# A nanobody against a bacterial glycosyl transferase

The starting design is a 118-residue nanobody set against a bacterial glycosyl transferase. Its CDR2 and nearby framework lie along the target's N-terminal segment and adjoining loops, while CDR3 reaches across a strand and a helix. The structures are computed rather than measured, so every effect on binding is a prediction.

Target sequence: MPLTFTPCVLIPCYNHGAMMARVLARLQPFNLPCIVVDDGSDETTRQRLAQLAAQEPNLTLIRLPENAGKGAAVIRGLQAASDAGFTHAVQVDADGQHAIEDIPKLLKLAQENPAALISGQPIYDDSIPRSRLYGRWITHVWVWIETLSFQLKDSMCGFRVYPVAPVLQLAQRVTLGKRMDFDTEVMVRLYWQGNTSYFVPTRVTYPLDGLSHFDALKDNCRISLMHTRLFFGMLPRIPSLLFRPLVAALGAPAGS

Starting binder sequence: EVQLQASGGGLVQPGGSLRLSCAASGITISKFFMSWYRQAPGKQREVVATITHGGITRYQDSVEGRFTISRDMAKNTVYLQMNSLKPEDTAVYFCNALKLGDYDERYWGQGTQVTVSS

The two are predicted to dock like this:
């Protein structure tokens, strides 16, 4: 017998110690246990996070010895969530970009669909560079090719609710991308194994201070290699992907 | 050395109540996720209730509303109040302490038998 719907917050963090206090303050009204994974941050951030963990009774701090990437931090956090008995984890990034006020909407859908991945669907204001918008659209198209479906509306949003057990089971069978490619790869592979995604429109503000850990050359290479893997992984799945709408329609008993 | 001493089990009639206690030594329970697990004969051990180091409680679906996990910091003890007991609650109950960090620390107590039978 599994635990009831038992959500926590999961915050992967790399060098965002100053913003973390604001993010935690915005999370306080939800009264959710919070797991922060420090992905090998600098000493100033490590000390700041340690101070916050000492002050916040609902905060668990986990430190990785060196930067291993967002995907690695998320997986470590999901394992800790599983070990502590949580069934779902709301990922919130440490950079303050996401409308955390939408957490109740995400959690409602996750509770109604416990095996599903619930993802934010970003609504950007004018602050986002146009090159980033075009790059996101290219990824949408590739994901639709890789799933033979338009159901995955956005694969790059870090504001999402993970079903802990399905993601960890997937991570045991497949090596997932460890960095920026994780968000897209995990969503596509969950879709392939039958764990669909639902989307909630949510506002995102692109940071004006320019603090970003996206490396355009290296991260684009990782994303391109990921899409290559997913494309070839899609090919043997074509029959099941094409019959997926038919199987769903036939799952309802005729005339009952 | 760390020890979790579970007690309070016994034989009770359906609809009855029991309170399990888990006295901890060698750790401070306020820094740990404290849990109760149970294992029925021929079944896998399963989590029943958890209280986070911050005091947030969670329960298995089959016991929600009937069981209550709590702790007493002064006595360094975790409790499981079990009300409206049913025969399917018959199992060995285990106390568990988990501290997450750079290295995870997990400790198990001895089991205490709970038997619900008419």
């Amino acid at each position: 017998m599994p635990l009831t719907f038992t959500p926590c917050v999961l915050i992967p963090c790399y060098n965002h110690g100053a913003m973390m206090a604001r993010v935690l303050a915005r999370l306080q009204p939800f009264n959710l246990p919070c797991i922060v994974v420090d992905d090998g941050s600098d000493e100033t951030t490590r000390q700041r996070l340690a101070q916050l963990a000492a002050q916040e009774p609902n905060l668990t701090l986990i430190r990785l010895p060196e930067n291993a990437g967002k995907g690695a931090a998320v997986i470590r956090g999901l394992q800790a969530a599983s070990d502590a008995g949580f069934t779902h984890a709301v990922q919130v990034d440490a950079d303050g970009q996401h409308a955390i006020e939408d957490i109740p909407k995400l959690l409602k859908l996750a509770q109604e669909n416990p095996a599903a991945l619930i993802s934010g669907q970003p609504i950007y204001d004018d602050s986002i560079p146009r090159s980033r918008l075009y790059g996101r659209w290219i990824t949408h198209v590739w994901v639709w090719i890789e799933t033979l479906s338009f159901q995955l509306k956005d694969s790059m949003c870090g504001f999402r609710v993970y079903p802990v057990a399905p993601v960890l089971q997937l991570a045991q069978r497949v090596t997932l991308g460890k960095r920026m490619d994780f968000d897209t790869e995990v969503m596509v592979r969950l879709y392939w194994q039958g764990n669909t995604s639902y989307f909630v429109p949510t506002r995102v503000t692109y940071p004006l201070d320019g603090l970003s850990h996206f490396d355009a050359l290296k991260d684009n290479c990782r994303i391109s290699l990921m899409h290559t893997r997913l494309f070839f992984g899609m090919l043997p799945r074509i029959p099941s992907l094409l019959f997926r709408p038919l199987v769903a329609a036939l799952g309802a008993p005729a005339g009952s | 050395e760390v020890q979790l001493q579970a007690s309070g089990g016994g034989l009770v009639q359906p609809g009855g109540s029991l309170r399990l206690s888990c006295a901890a030594s060698g750790i401070t329970i306020s820094k740990f996720f404290m849990s109760w697990y149970r294992q029925a004969p021929g079944k896998q051990r399963e989590v029943v209730a958890t209280i986070t180091h911050g005091g947030i409680t969670r329960y298995q679906d089959s016991v929600e509303g009937r069981f209550t996990i709590s702790r007493d910091m002064a006595k360094n003890t975790v409790y499981l109040q079990m009300n409206s007991l049913k025969p399917e609650d018959t199992a060995v109950y285990f106390c568990n302490a988990l501290k997450l960090g750079d290295y995870d620390e997990r400790y198990w107590g001895q089991g205490t038998q709970v038997t619900v039978s008419s």

Numbering is sequential along each chain and follows no antibody scheme.

## The CDR2 and CDR3 loops

The first mutant changes binder threonine 52 to glutamine, where the threonine rests against target Pro33. With this edit, the nanobody is predicted to bind far more loosely than the starting design, which remains the incumbent, or best design so far. No reliable pose emerges; the longer side chain may not fit the space.

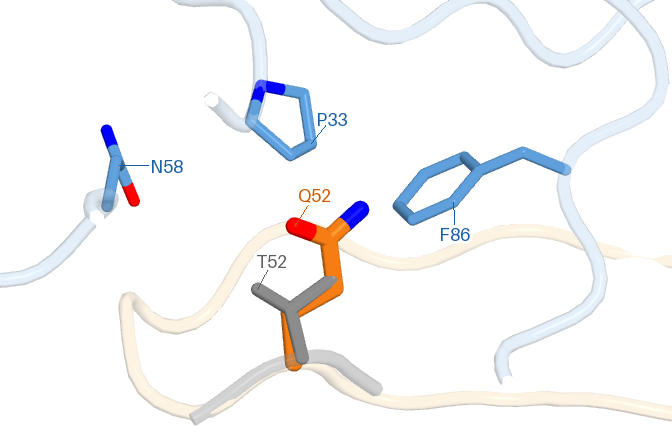
Threonine 52 to glutamine is overlaid on the earlier pose near target Pro33, Asn58 and Phe86, with the old side chain gray, the new one orange and target residues blue. Throughout, dashed lines are the polar contacts of just the one model drawn; the description keeps to bonds found in a majority of the models.

The next mutant pairs aspartate 102 to tryptophan with arginine 106 to alanine. The original residues hydrogen-bond to the target backbone at Arg63 and Asp83, respectively. The prediction is greatly weakened binding. The mutant cannot be placed with confidence, and although both edits remove polar contacts, neither can be blamed alone.

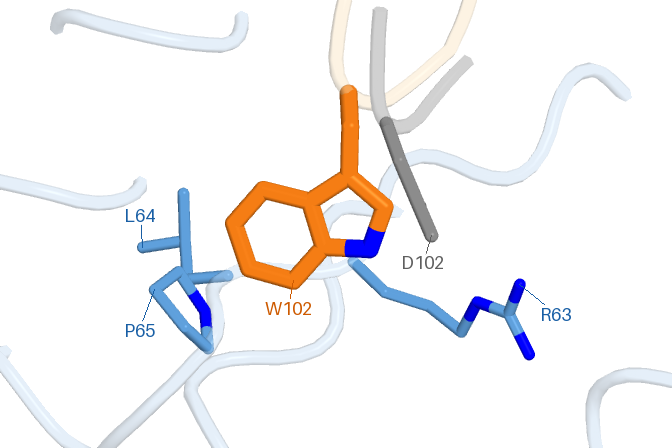
Aspartate 102 to tryptophan is overlaid on the earlier pose near target Arg63, Leu64 and Pro65.

Glycine 54 to asparagine alters a residue whose backbone hydrogen-bonds to that of target Pro57. With this edit included, the binder is expected to fall far short of the incumbent. Its pose is uncertain, but the turn may need glycine's small size or conformational freedom.

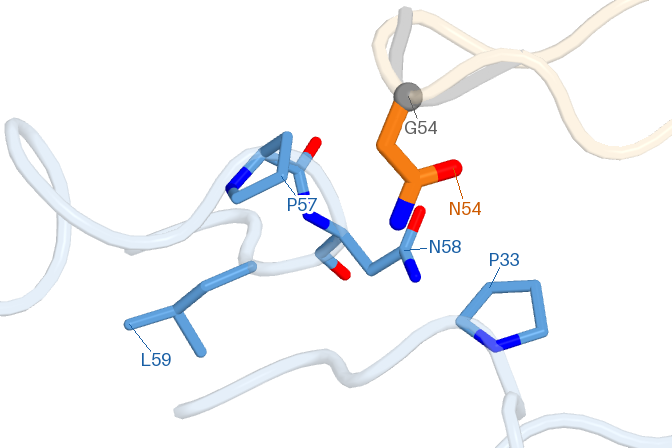
Glycine 54 to asparagine is overlaid on the earlier pose near target Pro33, Pro57, Asn58 and Leu59.

Phenylalanine 32 to tyrosine comes together with histidine 53 to glutamine. The phenylalanine, in CDR1, has no lasting target contact; the histidine hydrogen-bonds to target Thr60 and the Pro57 backbone and lies against Asn58 and Leu59. This mutant is predicted to bind more tightly and becomes the incumbent.

Binder Tyr32 likewise makes no lasting contact, and Gln53 keeps only the bond to target Thr60. New hydrogen bonds join binder Thr52 and Gly54 to target Asn58, and binder Glu64 to target Thr4. Flexible glutamine may let CDR2 settle better, though the two edits' contributions cannot be separated.

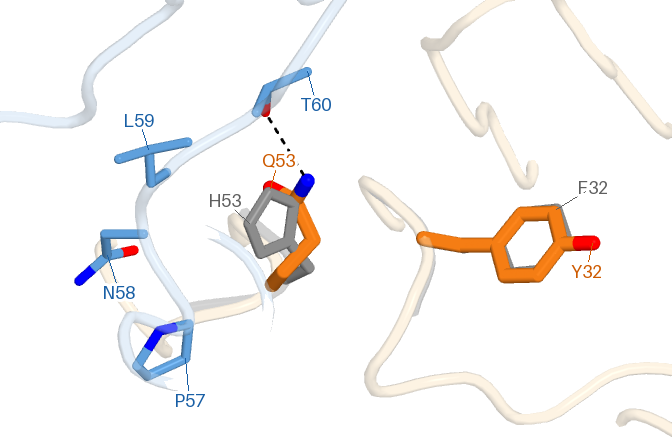
Histidine 53 to glutamine and phenylalanine 32 to tyrosine are shown with target Pro57, Asn58, Leu59 and Thr60.

## CDR3 at the target helix

Aspartate 104 to threonine removes a charge that forms a salt bridge with target Arg76 but also sits near target Asp83. Predicted binding improves, and the edit is carried forward. The threonine only grazes those residues, and contacts from binder Glu64, Leu98 and Asp102 are lost. Relief of repulsion from target Asp83 plausibly outweighs these losses: a salt bridge must be judged with its neighboring charges.

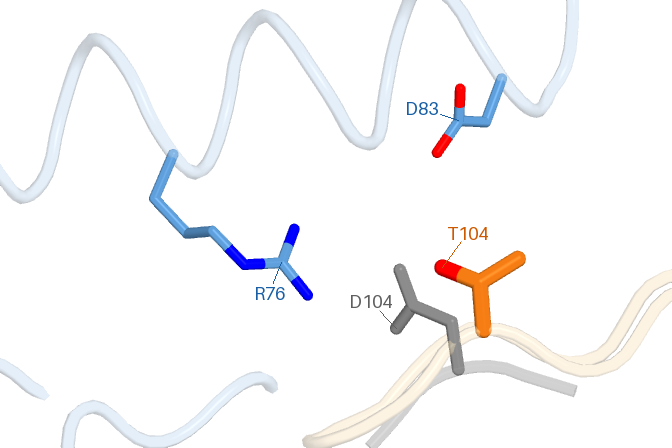
Aspartate 104 to threonine is shown with target Arg76 and Asp83.

Arginine 106 to valine replaces the side chain that bonds to the backbone of target Asp83. As long as it carries valine here, the binder is expected to underperform the incumbent by a wide margin. Valine makes no persistent contact, and binder Thr52 loses its bond to target Asn58. The position probably needs arginine's reach and hydrogen-bond donors.

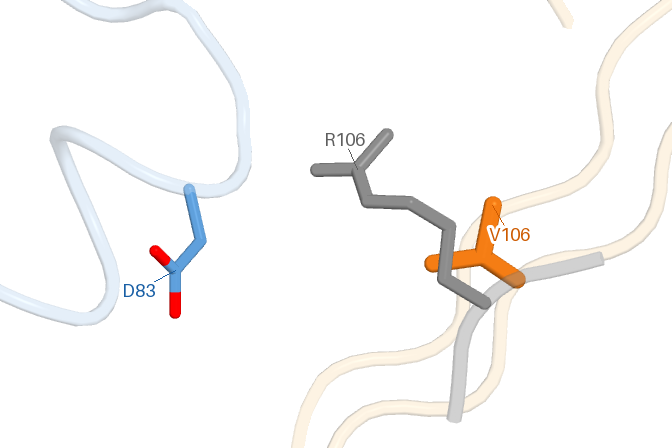
Arginine 106 to valine is shown with target Asp83.

## CDR2 along the target loops

Isoleucine 56 to tyrosine is combined with arginine 58 to asparagine. The isoleucine nestles among target Asn31, Leu32, Pro33 and Asn58, while the arginine lies against target Leu3 and Thr6. This mutant is predicted to bind far more loosely.

Of those contacts, the tyrosine keeps only Pro33 and the asparagine only Thr6. Binder Thr52 loses its bond to target Asn58, and new contacts with target Thr4 and Asp83 apparently do not compensate. The aromatic ring may fit poorly, but this pair alone cannot establish that.

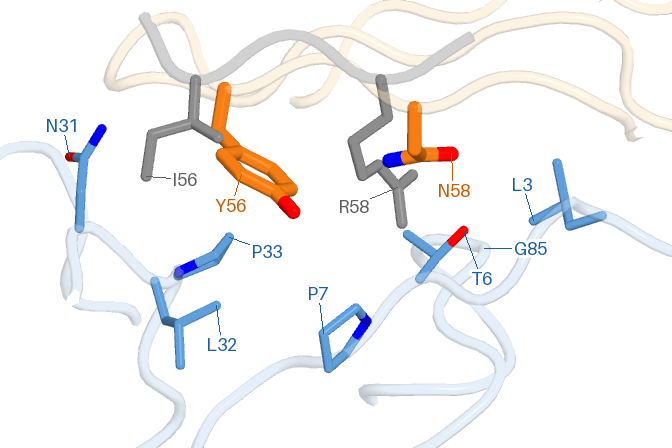
Isoleucine 56 to tyrosine and arginine 58 to asparagine are shown with target Leu3, Thr6, Asn31, Leu32 and Pro33.

Isoleucine 56 to tyrosine next accompanies aspartate 102 to isoleucine, which replaces a hydrogen-bond partner of the target Arg63 backbone. The computed result is much weaker binding than the incumbent's. The tyrosine again touches only target Pro33, and binder Ile102 meets target Pro65. Binder Leu98 regains target Asp83, while Thr52 slips off target Pro33. Poorer loop packing, the lost polar contact, or both could be responsible.

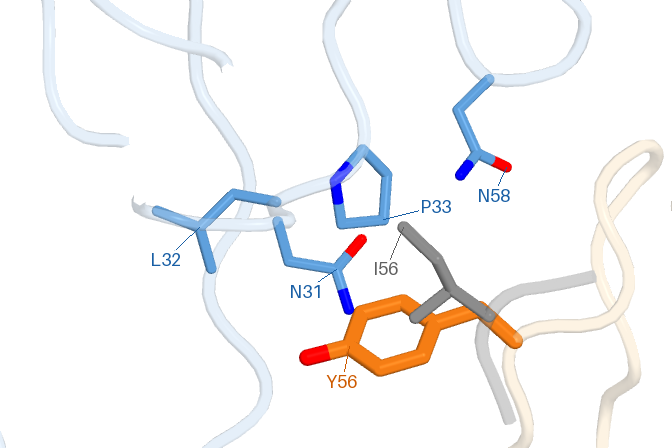
Isoleucine 56 to tyrosine is shown with target Asn31, Leu32, Pro33 and Asn58.

Arginine 58 to asparagine now appears alone, shortening the side chain that lies against target Leu3 and Thr6. With this edit, the binder is expected to outbind the incumbent, and it takes that place.

The asparagine retains target Thr6, binder Val47 gains target Pro2, and the backbones of binder Tyr59 and Asp61 hydrogen-bond to target Thr4. A smaller residue probably lets the target's N-terminal segment draw closer. The comparison also implicates binder Tyr56 in the earlier pair containing this edit.

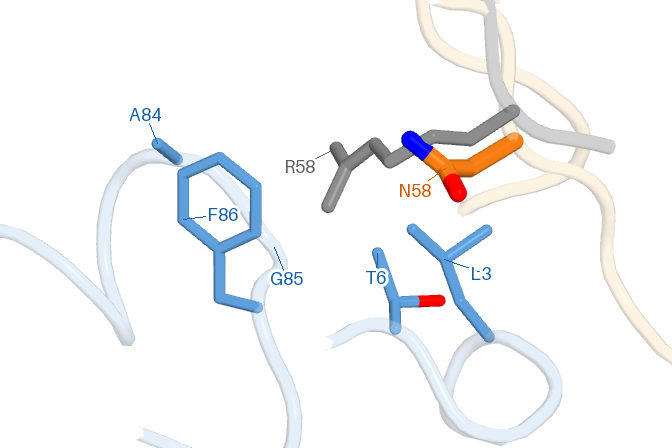
Arginine 58 to asparagine is shown with target Leu3, Thr6, Ala84, Gly85 and Phe86.

## Around the target strand and helix

Glutamine 53 to leucine and arginine 106 to aspartate replace the hydrogen-bond partners of target Thr60 and the Asp83 backbone, respectively. The pair is predicted to bind far more loosely, and no dependable pose is found. Leucine's side chain cannot hydrogen-bond, and aspartate may repel target Asp83; either could contribute.

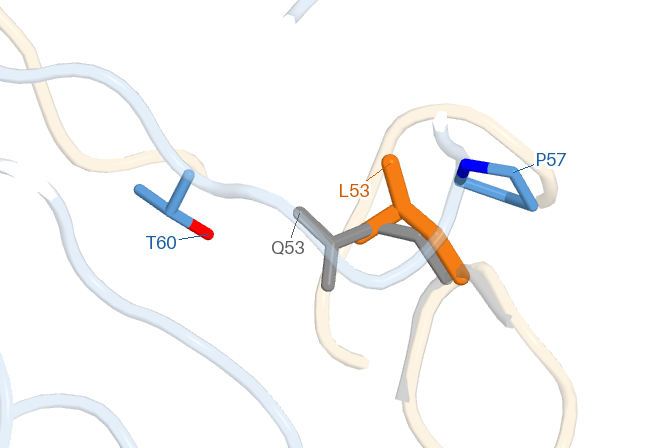
Glutamine 53 to leucine is overlaid on the earlier pose near target Pro57 and Thr60.

Arginine 106 to proline again changes the residue bonded to the target Asp83 backbone. Predicted binding is greatly weakened. Proline, like valine, holds no stable contact, suggesting that the missing arginine matters beyond any strain from proline's ring.

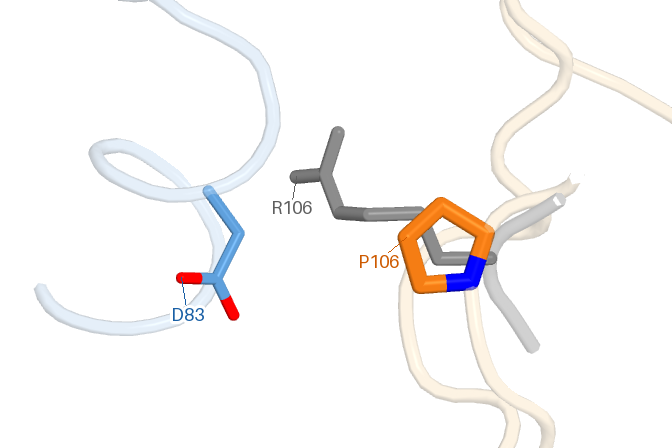
Arginine 106 to proline is shown with target Asp83.

Glutamine 53 to asparagine keeps the amide that bonds to target Thr60, on a side chain one methylene shorter. With this edit, the binder is expected to trail far behind the incumbent. The asparagine only brushes target Pro57, Leu59 and Thr60. Binder Gly54 and Asp102 gain bonds to the target backbone, while Val47 loses target Pro2. Reach is the likely issue, since histidine and glutamine both span the gap to target Thr60.

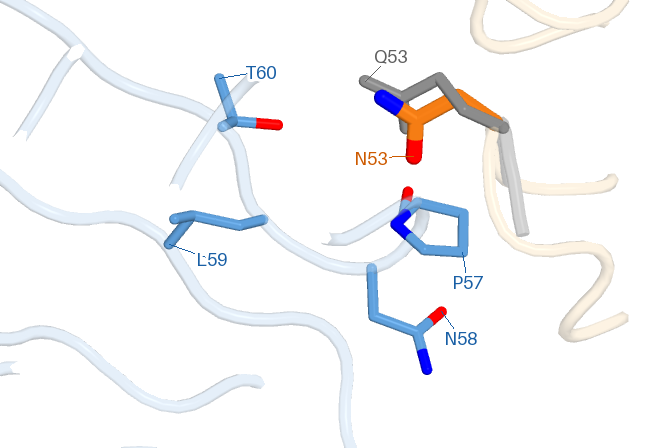
Glutamine 53 to asparagine is shown with target Pro57, Asn58, Leu59 and Thr60.

Tyrosine 103 to serine alters a CDR3 residue with no sustained target contact. The mutant is predicted to bind about as tightly as the incumbent, which is retained. Serine also stays uninvolved, so this side chain probably contributes little to recognition.

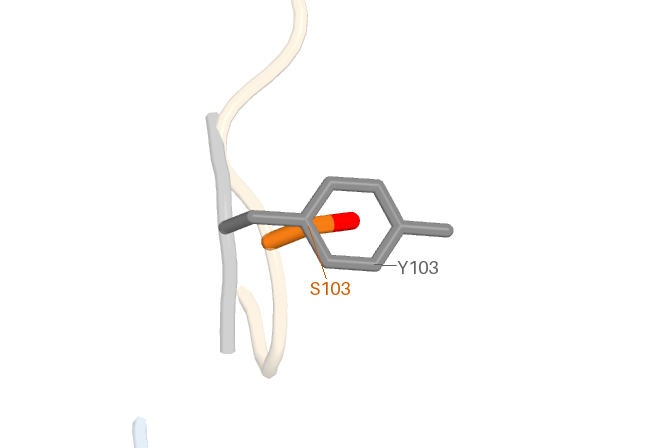
Tyrosine 103 to serine is shown with no target residue near enough to draw.

Glycine 101 to valine adds a branched side chain where CDR3 skims target Leu61, Ile62 and Arg76. The prediction is much weaker binding. Valine still skims the latter two, and binder Thr104 gains a hydrogen bond to target Asp83. These contacts do not explain the result; the loop may depend on glycine's flexibility.

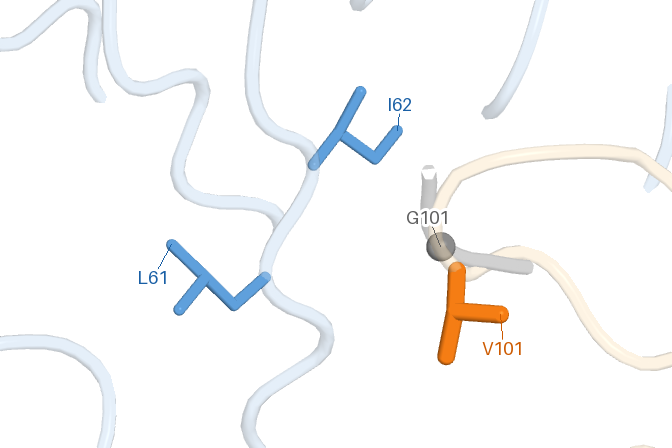
Glycine 101 to valine is shown with target Leu61 and Ile62.

## The interface as a whole

The best design carries phenylalanine 32 to tyrosine, histidine 53 to glutamine, arginine 58 to asparagine and aspartate 104 to threonine. It is predicted to bind far better than the starting design, with a confidently modeled interface.

Final binder sequence: EVQLQASGGGLVQPGGSLRLSCAASGITISKYFMSWYRQAPGKQREVVATITQGGITNYQDSVEGRFTISRDMAKNTVYLQMNSLKPEDTAVYFCNALKLGDYTERYWGQGTQVTVSS

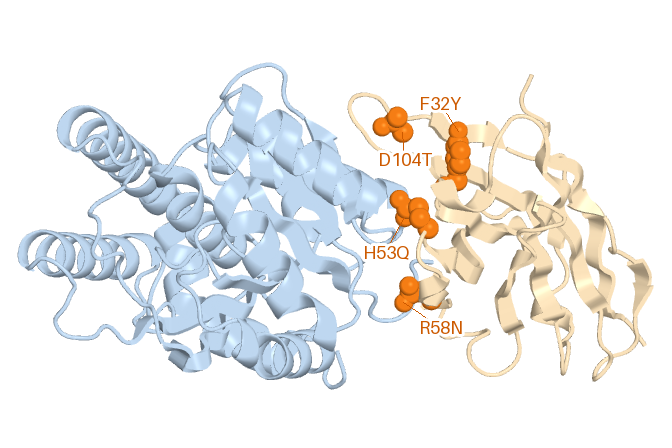
The final complex has the target in pale blue and the binder in pale orange, with side chains that differ from the start as orange spheres.

The predictions favor a binder that preserves its nonpolar packing: Phe33 against target Ala84 and Phe86, Val47 against target Pro2 and Leu3, and Leu98 and Leu100 along the helix. In CDR2, they favor compact Thr52 and aliphatic Ile56 around target Pro33, a polar residue at 53 long enough to reach target Thr60, and a short asparagine at 58, which accompanies backbone bonding to target Thr4.

In CDR3, they favor neutral threonine over aspartate at 104, and arginine at 106 to reach the target Asp83 backbone. Binder Asp102 ends in a salt bridge with target Arg63, though its contribution is never isolated. The changes they disfavor are larger side chains at binder positions 52 and 56, a shorter one at 53, loss of Arg106, and replacement of Gly54 or Gly101.